The target was an HNH nuclease domain-containing protein from a Puniceicoccaceae bacterium.

Target sequence: MSELKRFPIKYIRDYIKKDYKLRDKCYICGSEKNLELHHLFSISQLFNEWCIKNKVIEIDTVEKITSLREKFAIDCKHSLDHHNLFTLCKAHHQRLHTIYGQRYSNHLAPKIKNWLDIQKEKHGK

Starting minibinder: MERAFALFFFAYNGTDDREAFVAYMRRNGFSERRARRIYRRNSRFFRRLYEEYGIPDDAFYEDMEDEAEALIERYRAAQ

This is the structural model for those sequences.
């Protein structure tokens, strides 16, 4: 068995994010500069909640984290899907997190999605 | 450990804004002059990490916060 060399969450993020892509412009304003990918659902929060639900307590080996991340990705596919990823310029991404917090609770995701759509409408007139 | 605190601020707030950083440092007992020096020494390092991360995203900021916390904890354990 191989000891972990990094925090377990980093193995999860790397696995989940391997197919994530930026769009070419900000969802809100269409800017093509300084783009960031907003995760409507935090991967770490999803994984922590999933671990509690699945009674996962210790993750101390590479073999264990590798098996767990595959199950996690399947079980949480809907929340992790590309429809819940938004490309935002840094200014709008920072504004989102100023309003809702950097590590907001995932149950706020519908409200934040509504906020994103409202901001997009304001710029799309 | 100044670097760890700087990284924590940048990651936690999702910003490398200088005036926000200076205000934060002053609330934590640093002089304005010292806060501005710490900013100059660490903002380029943070920006380099950001540019090298691949896709900048929420996970980048979480990773940096986790790293900063680990550095602080290692410092405290060594005292």
């Amino acid at each position: 068995m191989s000891e972990l060399k990094r925090f377990p969450i980093k193995y999860i993020r790397d696995y989940i994010k391997k197919d994530y892509k930026l769009r070419d412009k900000c969802y809100i304003c269409g800017s093509e500069k300084n783009l960031e990918l907003h995760h409507l659902f935090s991967i770490s929060q999803l994984f922590n909640e999933w671990c509690i639900k699945n009674k996962v307590i210790e993750i101390d080996t590479v073999e264990k984290i590798t098996s767990l991340r595959e199950k996690f990705a399947i079980d949480c596919k809907h929340s992790l899907d590309h429809h819940n990823l938004f490309t935002l310029c840094k200014a709008h991404h920072q504004r989102l997190h100023t309003i809702y917090g950097q590590r907001y609770s995932n149950h706020l995701a519908p409200k934040i999605k509504n906020w994103l759509d409202i901001q997009k409408e304001k710029h799309g007139k | 450990m100044e670097r760890a605190f700087a990284l924590f601020f940048f990651a936690y707030n999702g910003t490398d804004d200088r005036e926000a950083f200076v205000a934060y440092m002053r609330r934590n007992g640093f002089s304005e002059r010292r806060a501005r020096r710490i900013y100059r020494r660490n903002s380029r390092f943070f920006r380099r990490l950001y540019e090298e991360y691949g896709i900048p995203d929420d996970a980048f900021y979480e990773d940096m916060e986790d790293e900063a916390e680990a550095l602080i904890e290692r410092y405290r354990a060594a005292q």

All structures and outcomes here were computed, and none was tested experimentally.

The first step made the binder edits F5I and A59E, and the predicted effect was negative. Position 5, in helix 1, had no stable target contact with either side chain. In helix 4, A59 had rested against target R13. Glutamate added a salt bridge there, touched target H39 and I43, and hydrogen-bonded to the I43 backbone. These extra contacts did not explain the decline, and the pair was dropped.

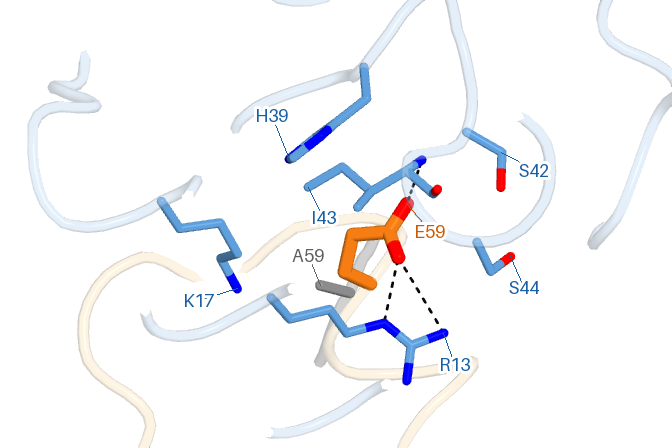
A59E near target R13, H39 and I43, with the old side chain gray, the new one orange and target residues blue. In every panel, a dashed line is a polar contact in that particular model; the text follows the consensus of the predictions, so the two can differ.

With D57E and A59N, the modelled interaction got weaker. The binder's loop residue D57 had formed a salt bridge with target K17, hydrogen-bonded to H39 and lain against L37 and H39. The binder adopted a different pose in which neither new residue held a contact. The longer glutamate may have fitted poorly, but the edits were not separated.

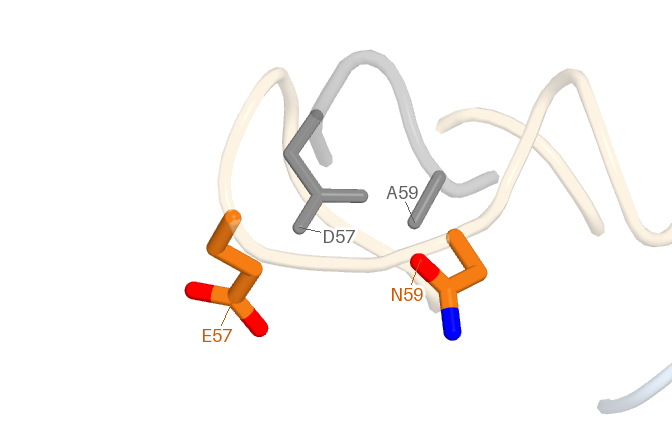
D57E and A59N, with the old binder laid onto the new pose.

P56Y and E67D came next, with a strongly negative predicted effect. Binder P56, in the loop, had sat against target E36 and shared a backbone hydrogen bond with L37, whereas E67 in helix 4 had no lasting contact. The variant could not be placed reliably. A bulky ring in the closely bound loop was the likelier cause, though this was not isolated.

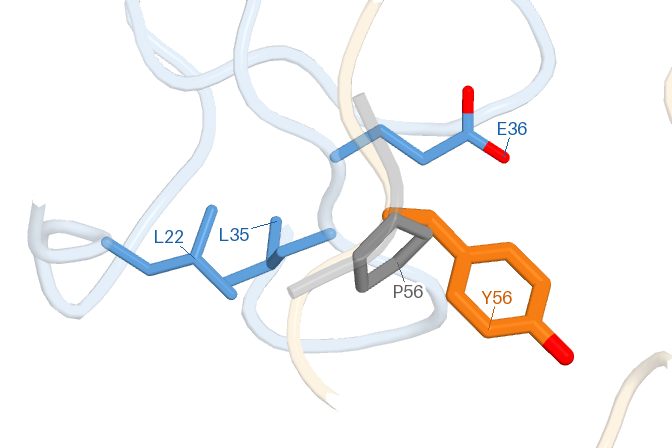
P56Y near target L22, L35 and E36.

Y12Q strengthened the modelled interaction. Both tyrosine and glutamine at this helix 1 position only grazed target Q102, while binder Y53 gained packing against target K17. The local contacts offered no clear explanation. Y12Q was carried into the best design so far.

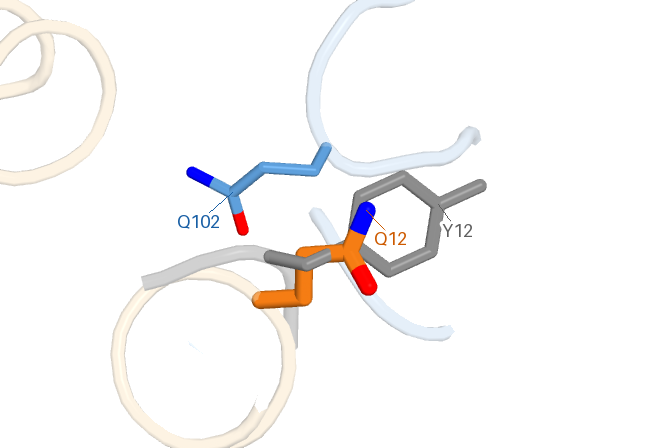
Y12Q beside target Q102.

The following step paired Q12N with E62Q, and the modelled interaction became much weaker. Binder E62, in helix 4, had lain against target R13 and R103, with a salt bridge to R13, a hydrogen bond to S44 and another from its backbone to R103. In the changed pose, Q62 merely brushed R103 and N12 had no stable contact. Removing a negative charge between two arginines plausibly contributed.

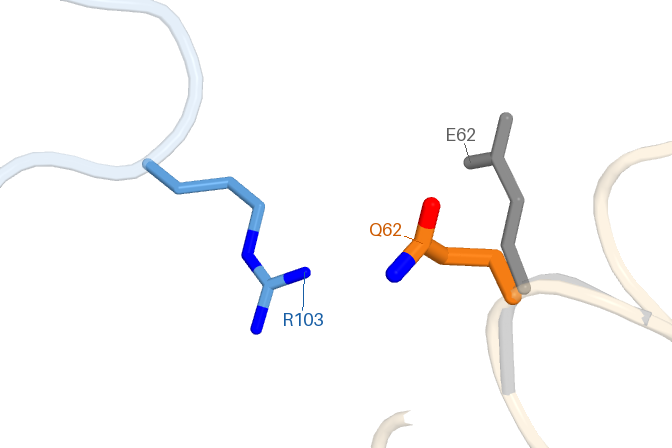
E62Q near target R103, with the old binder laid onto the new pose.

For A59E alone, the predicted effect was strongly negative. The glutamate again formed a salt bridge with target R13 and a hydrogen bond to the I43 backbone, lying against K17, H39 and I43. However, binder Y50 lost its hold on target E36, and binder D58 lost its backbone bond to target L37. Gains near position 59 seemed to come at a cost elsewhere.

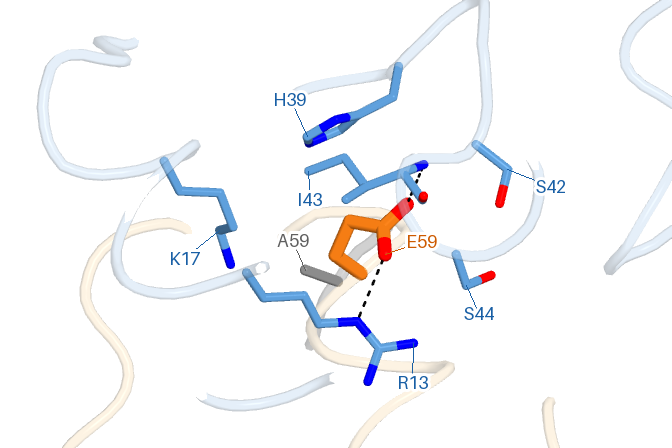
A59E among target R13, K17, H39 and I43.

Combining F45E with A59E left the modelled interaction much weaker. Position 45, in binder helix 3, had no stable contact before or after. E59 once more bridged to target R13 and reached I43, while binder Y53 and E62 stopped packing against target K17 and R13, respectively. The result resembled that of A59E alone.

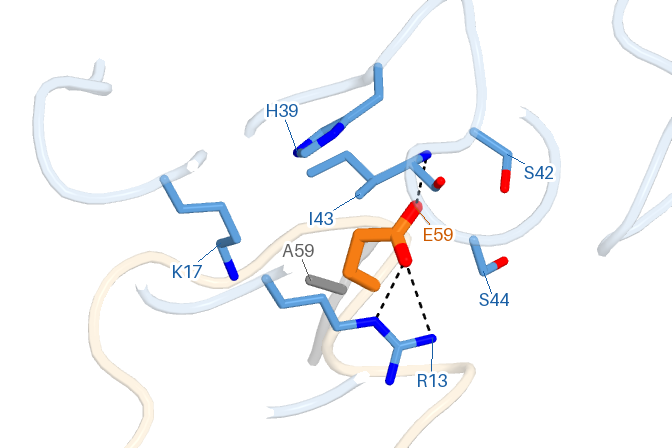
A59E with target R13, H39 and I43.

P56V had a negative predicted effect. Valine kept proline's contact with target E36 and the backbone bond to L37, and binder D57 gained packing against target K17. Nothing in these contacts accounted for the setback.

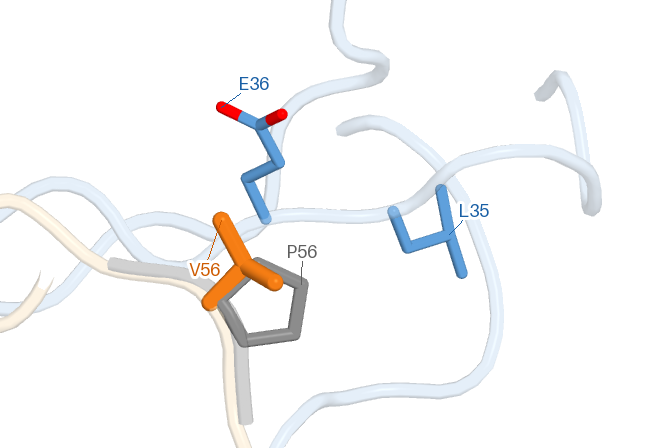
P56V beside target L35 and E36.

After D66S, the modelled interaction weakened sharply. Binder D66, in helix 4, had formed salt bridges with target R13 and R103 and touched F7. The short, neutral serine only skimmed R103. The pose shifted, and binder Y50 and Y53 lost their hydrogen bonds to target E36 and K17, suggesting that the charge helped seat the whole binder.

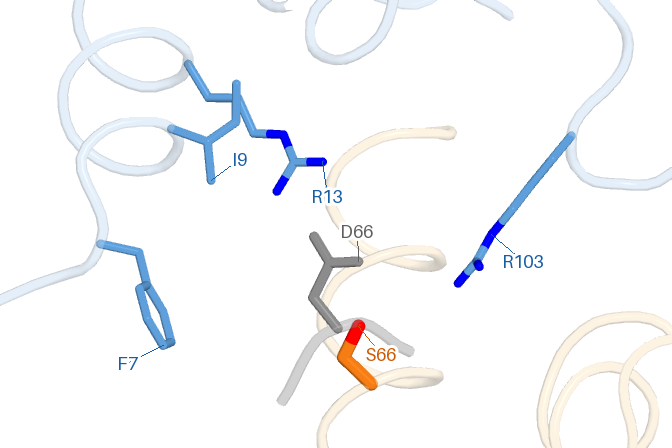
D66S near target F7, R13 and R103.

The next step joined P56V and A59E, and the modelled interaction got stronger. V56 preserved the loop's contacts with target E36 and L37. Where alanine had only touched target R13, E59 now formed salt bridges with both R13 and K17 and lay against H39, without reaching I43. The backbone of binder A11 also bonded to target Q102, although binder D58 lost its backbone bond to target L37.

Each edit had been unfavorable alone, so the gain belonged to the pair. Perhaps replacing the rigid proline let the glutamate settle between the two positive charges. Both joined Y12Q in the best design so far.

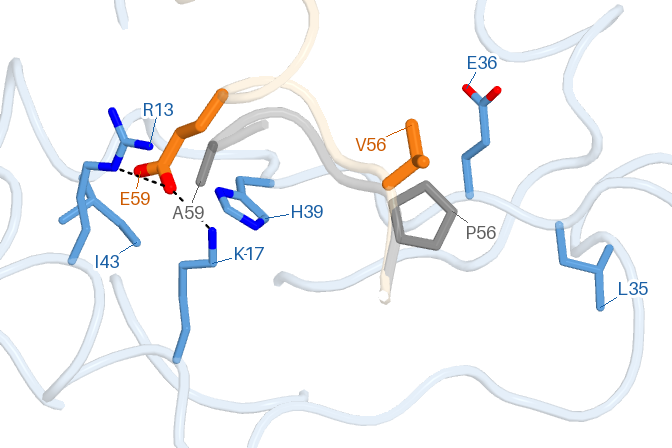
P56V and A59E with target R13, K17, E36 and H39.

The predicted effect of E59H was strongly negative. Histidine lay against target R13, K17, H39 and I43 but formed neither salt bridge, and the bond from binder A11 to target Q102 disappeared. With valine at 56, charge pairing appeared more useful than broader contact.

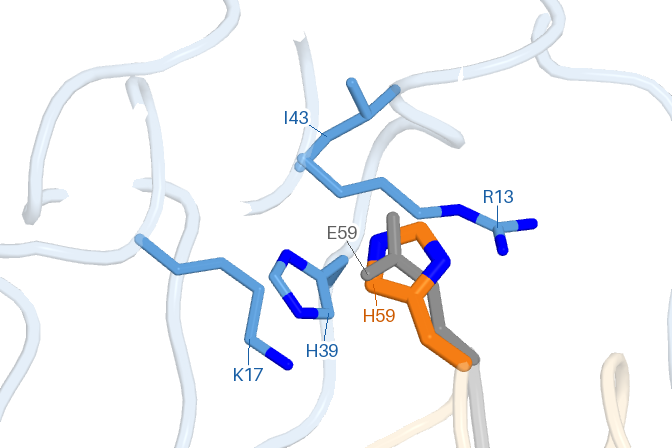
E59H among target R13, K17, H39 and I43.

I55W with D58L made the modelled interaction much weaker. The binder's loop residue I55 had nestled against target L22 and L37. D58, in helix 4, had hydrogen-bonded to target H38, H93 and H97 and to the H39 backbone. No reliable placement emerged. Leucine cannot make those side-chain bonds and tryptophan may have crowded the leucines, so either could have been responsible.

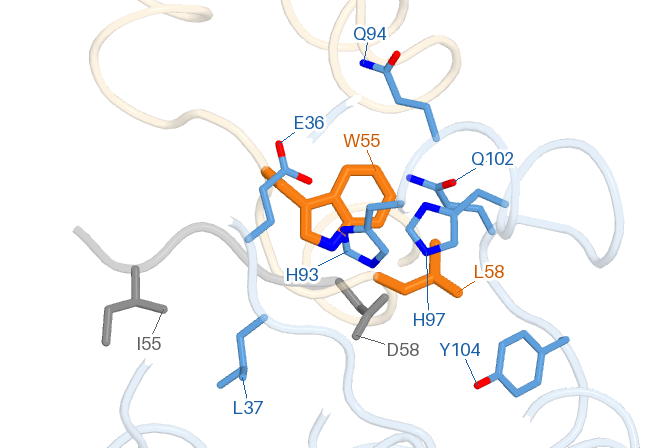
I55W and D58L near target L37, H93 and H97, with the variant laid onto the earlier pose.

D63Y had a strongly negative predicted effect. Binder D63, in helix 4, had formed a salt bridge with target R13, which the neutral tyrosine scarcely reached. The pose shifted, binder Y50 left target E36, and binder E59 moved onto target I43. This pointed to another useful negative charge facing R13.

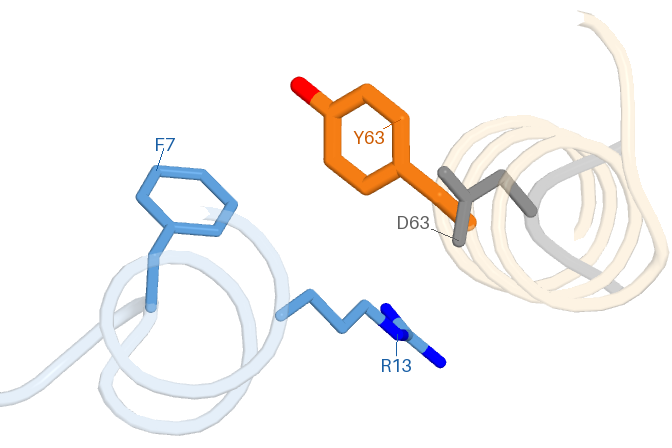
D63Y near target F7 and R13.

With Q12R and F45E, the predicted effect was positive. Binder Q12 had by then only brushed target T98, whereas R12 hydrogen-bonded to target Q94 through its backbone. Position 45 still had no stable contact. Binder Y53 gained a hydrogen bond to target R13, and binder E65 lost its salt bridge with target R103. Neither edit could be credited alone, and both entered the best design so far.

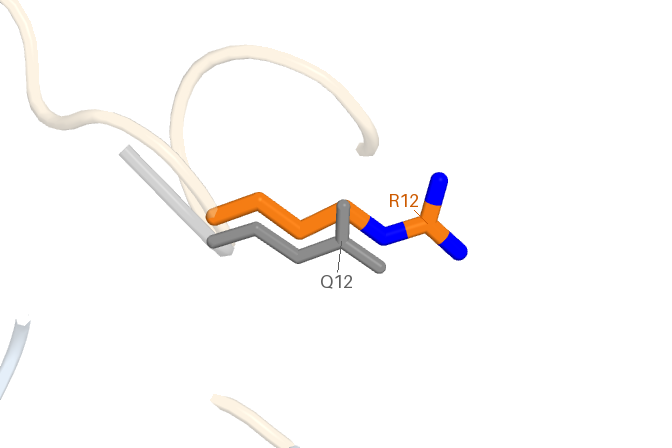
Q12R, with no target residue close enough to be drawn.

E62Y greatly weakened the modelled interaction. Binder E62 had rested against target R103 and bonded to it through its backbone. Tyrosine still touched R103, and it added packing against target Q102 and a hydrogen bond to that residue's backbone. However, binder Y50 lost target E36 and binder Y53 lost its bond to target R13. Losing the charge or accommodating the ring may have disturbed the wider fit.

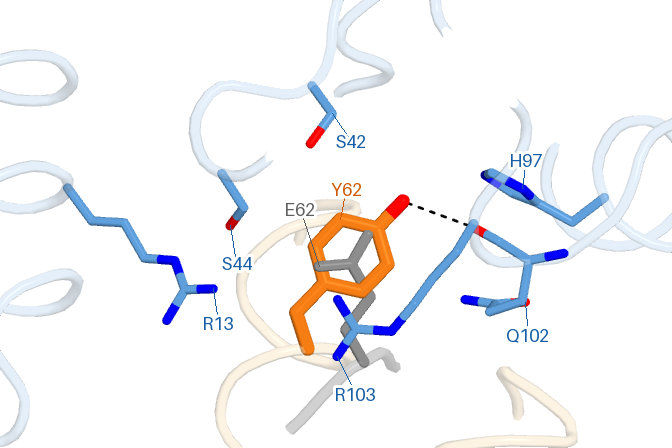
E62Y near target R13, Q102 and R103.

For Y50W with E62W, the predicted effect was strongly negative. Binder Y50, in helix 3, had lain against target E36 and hydrogen-bonded to it, while W50 made no lasting contact. W62 kept the R103 contacts and touched target S44, but binder E59 lost its salt bridge with target K17 and reached toward I43. The two edits' shares could not be separated.

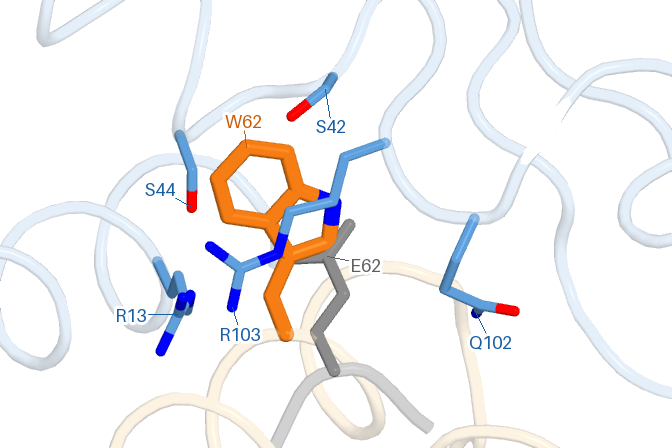
E62W near target S44, Q102 and R103.

The best design overall carried Y12R, F45E, P56V and A59E. Its modelled interaction was much stronger than the start's, and its interface was predicted with confidence.

Final sequence: MERAFALFFFARNGTDDREAFVAYMRRNGFSERRARRIYRRNSREFRRLYEEYGIVDDEFYEDMEDEAEALIERYRAAQ

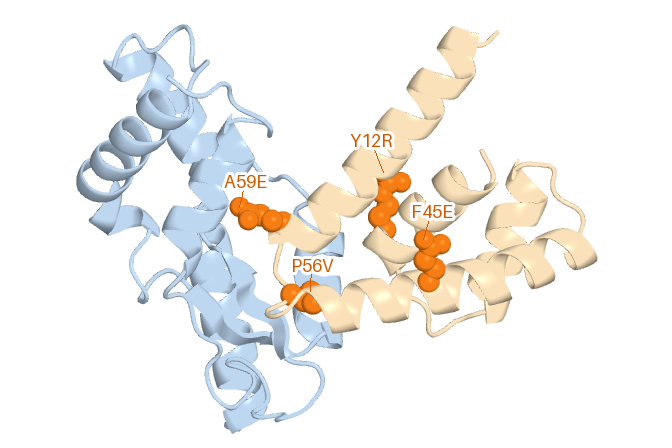
The final complex, with the target pale blue, the binder pale orange and side chains that differ from the start as orange spheres.

The predictions favored an acidic binder face against target K10, R13, K17 and R103, supplied by D57, E59, E62, D63 and D66. Every variant that removed the charge at 62, 63 or 66 fared much worse, and so did histidine in place of E59. Glutamate at 59 was favored only together with V56, when it paired with both R13 and K17.

The favored design also kept binder D58 among target H38, H93 and H97, binder I55 against target L22 and L37, and the backbone of binder position 56 bonded to target L37. Binder Y50 and Y61 donated hydrogen bonds to target E36, and binder Y53 bonded to target R13 and K17. R12 and E45 were favored as a pair, with no clear side-chain explanation. The predictions argued against bulky aromatics at 55, 56, 62 and 63, though those at 55 and 56 were tried only alongside other edits, and against gaining local contacts while Y50 lost its hold on target E36.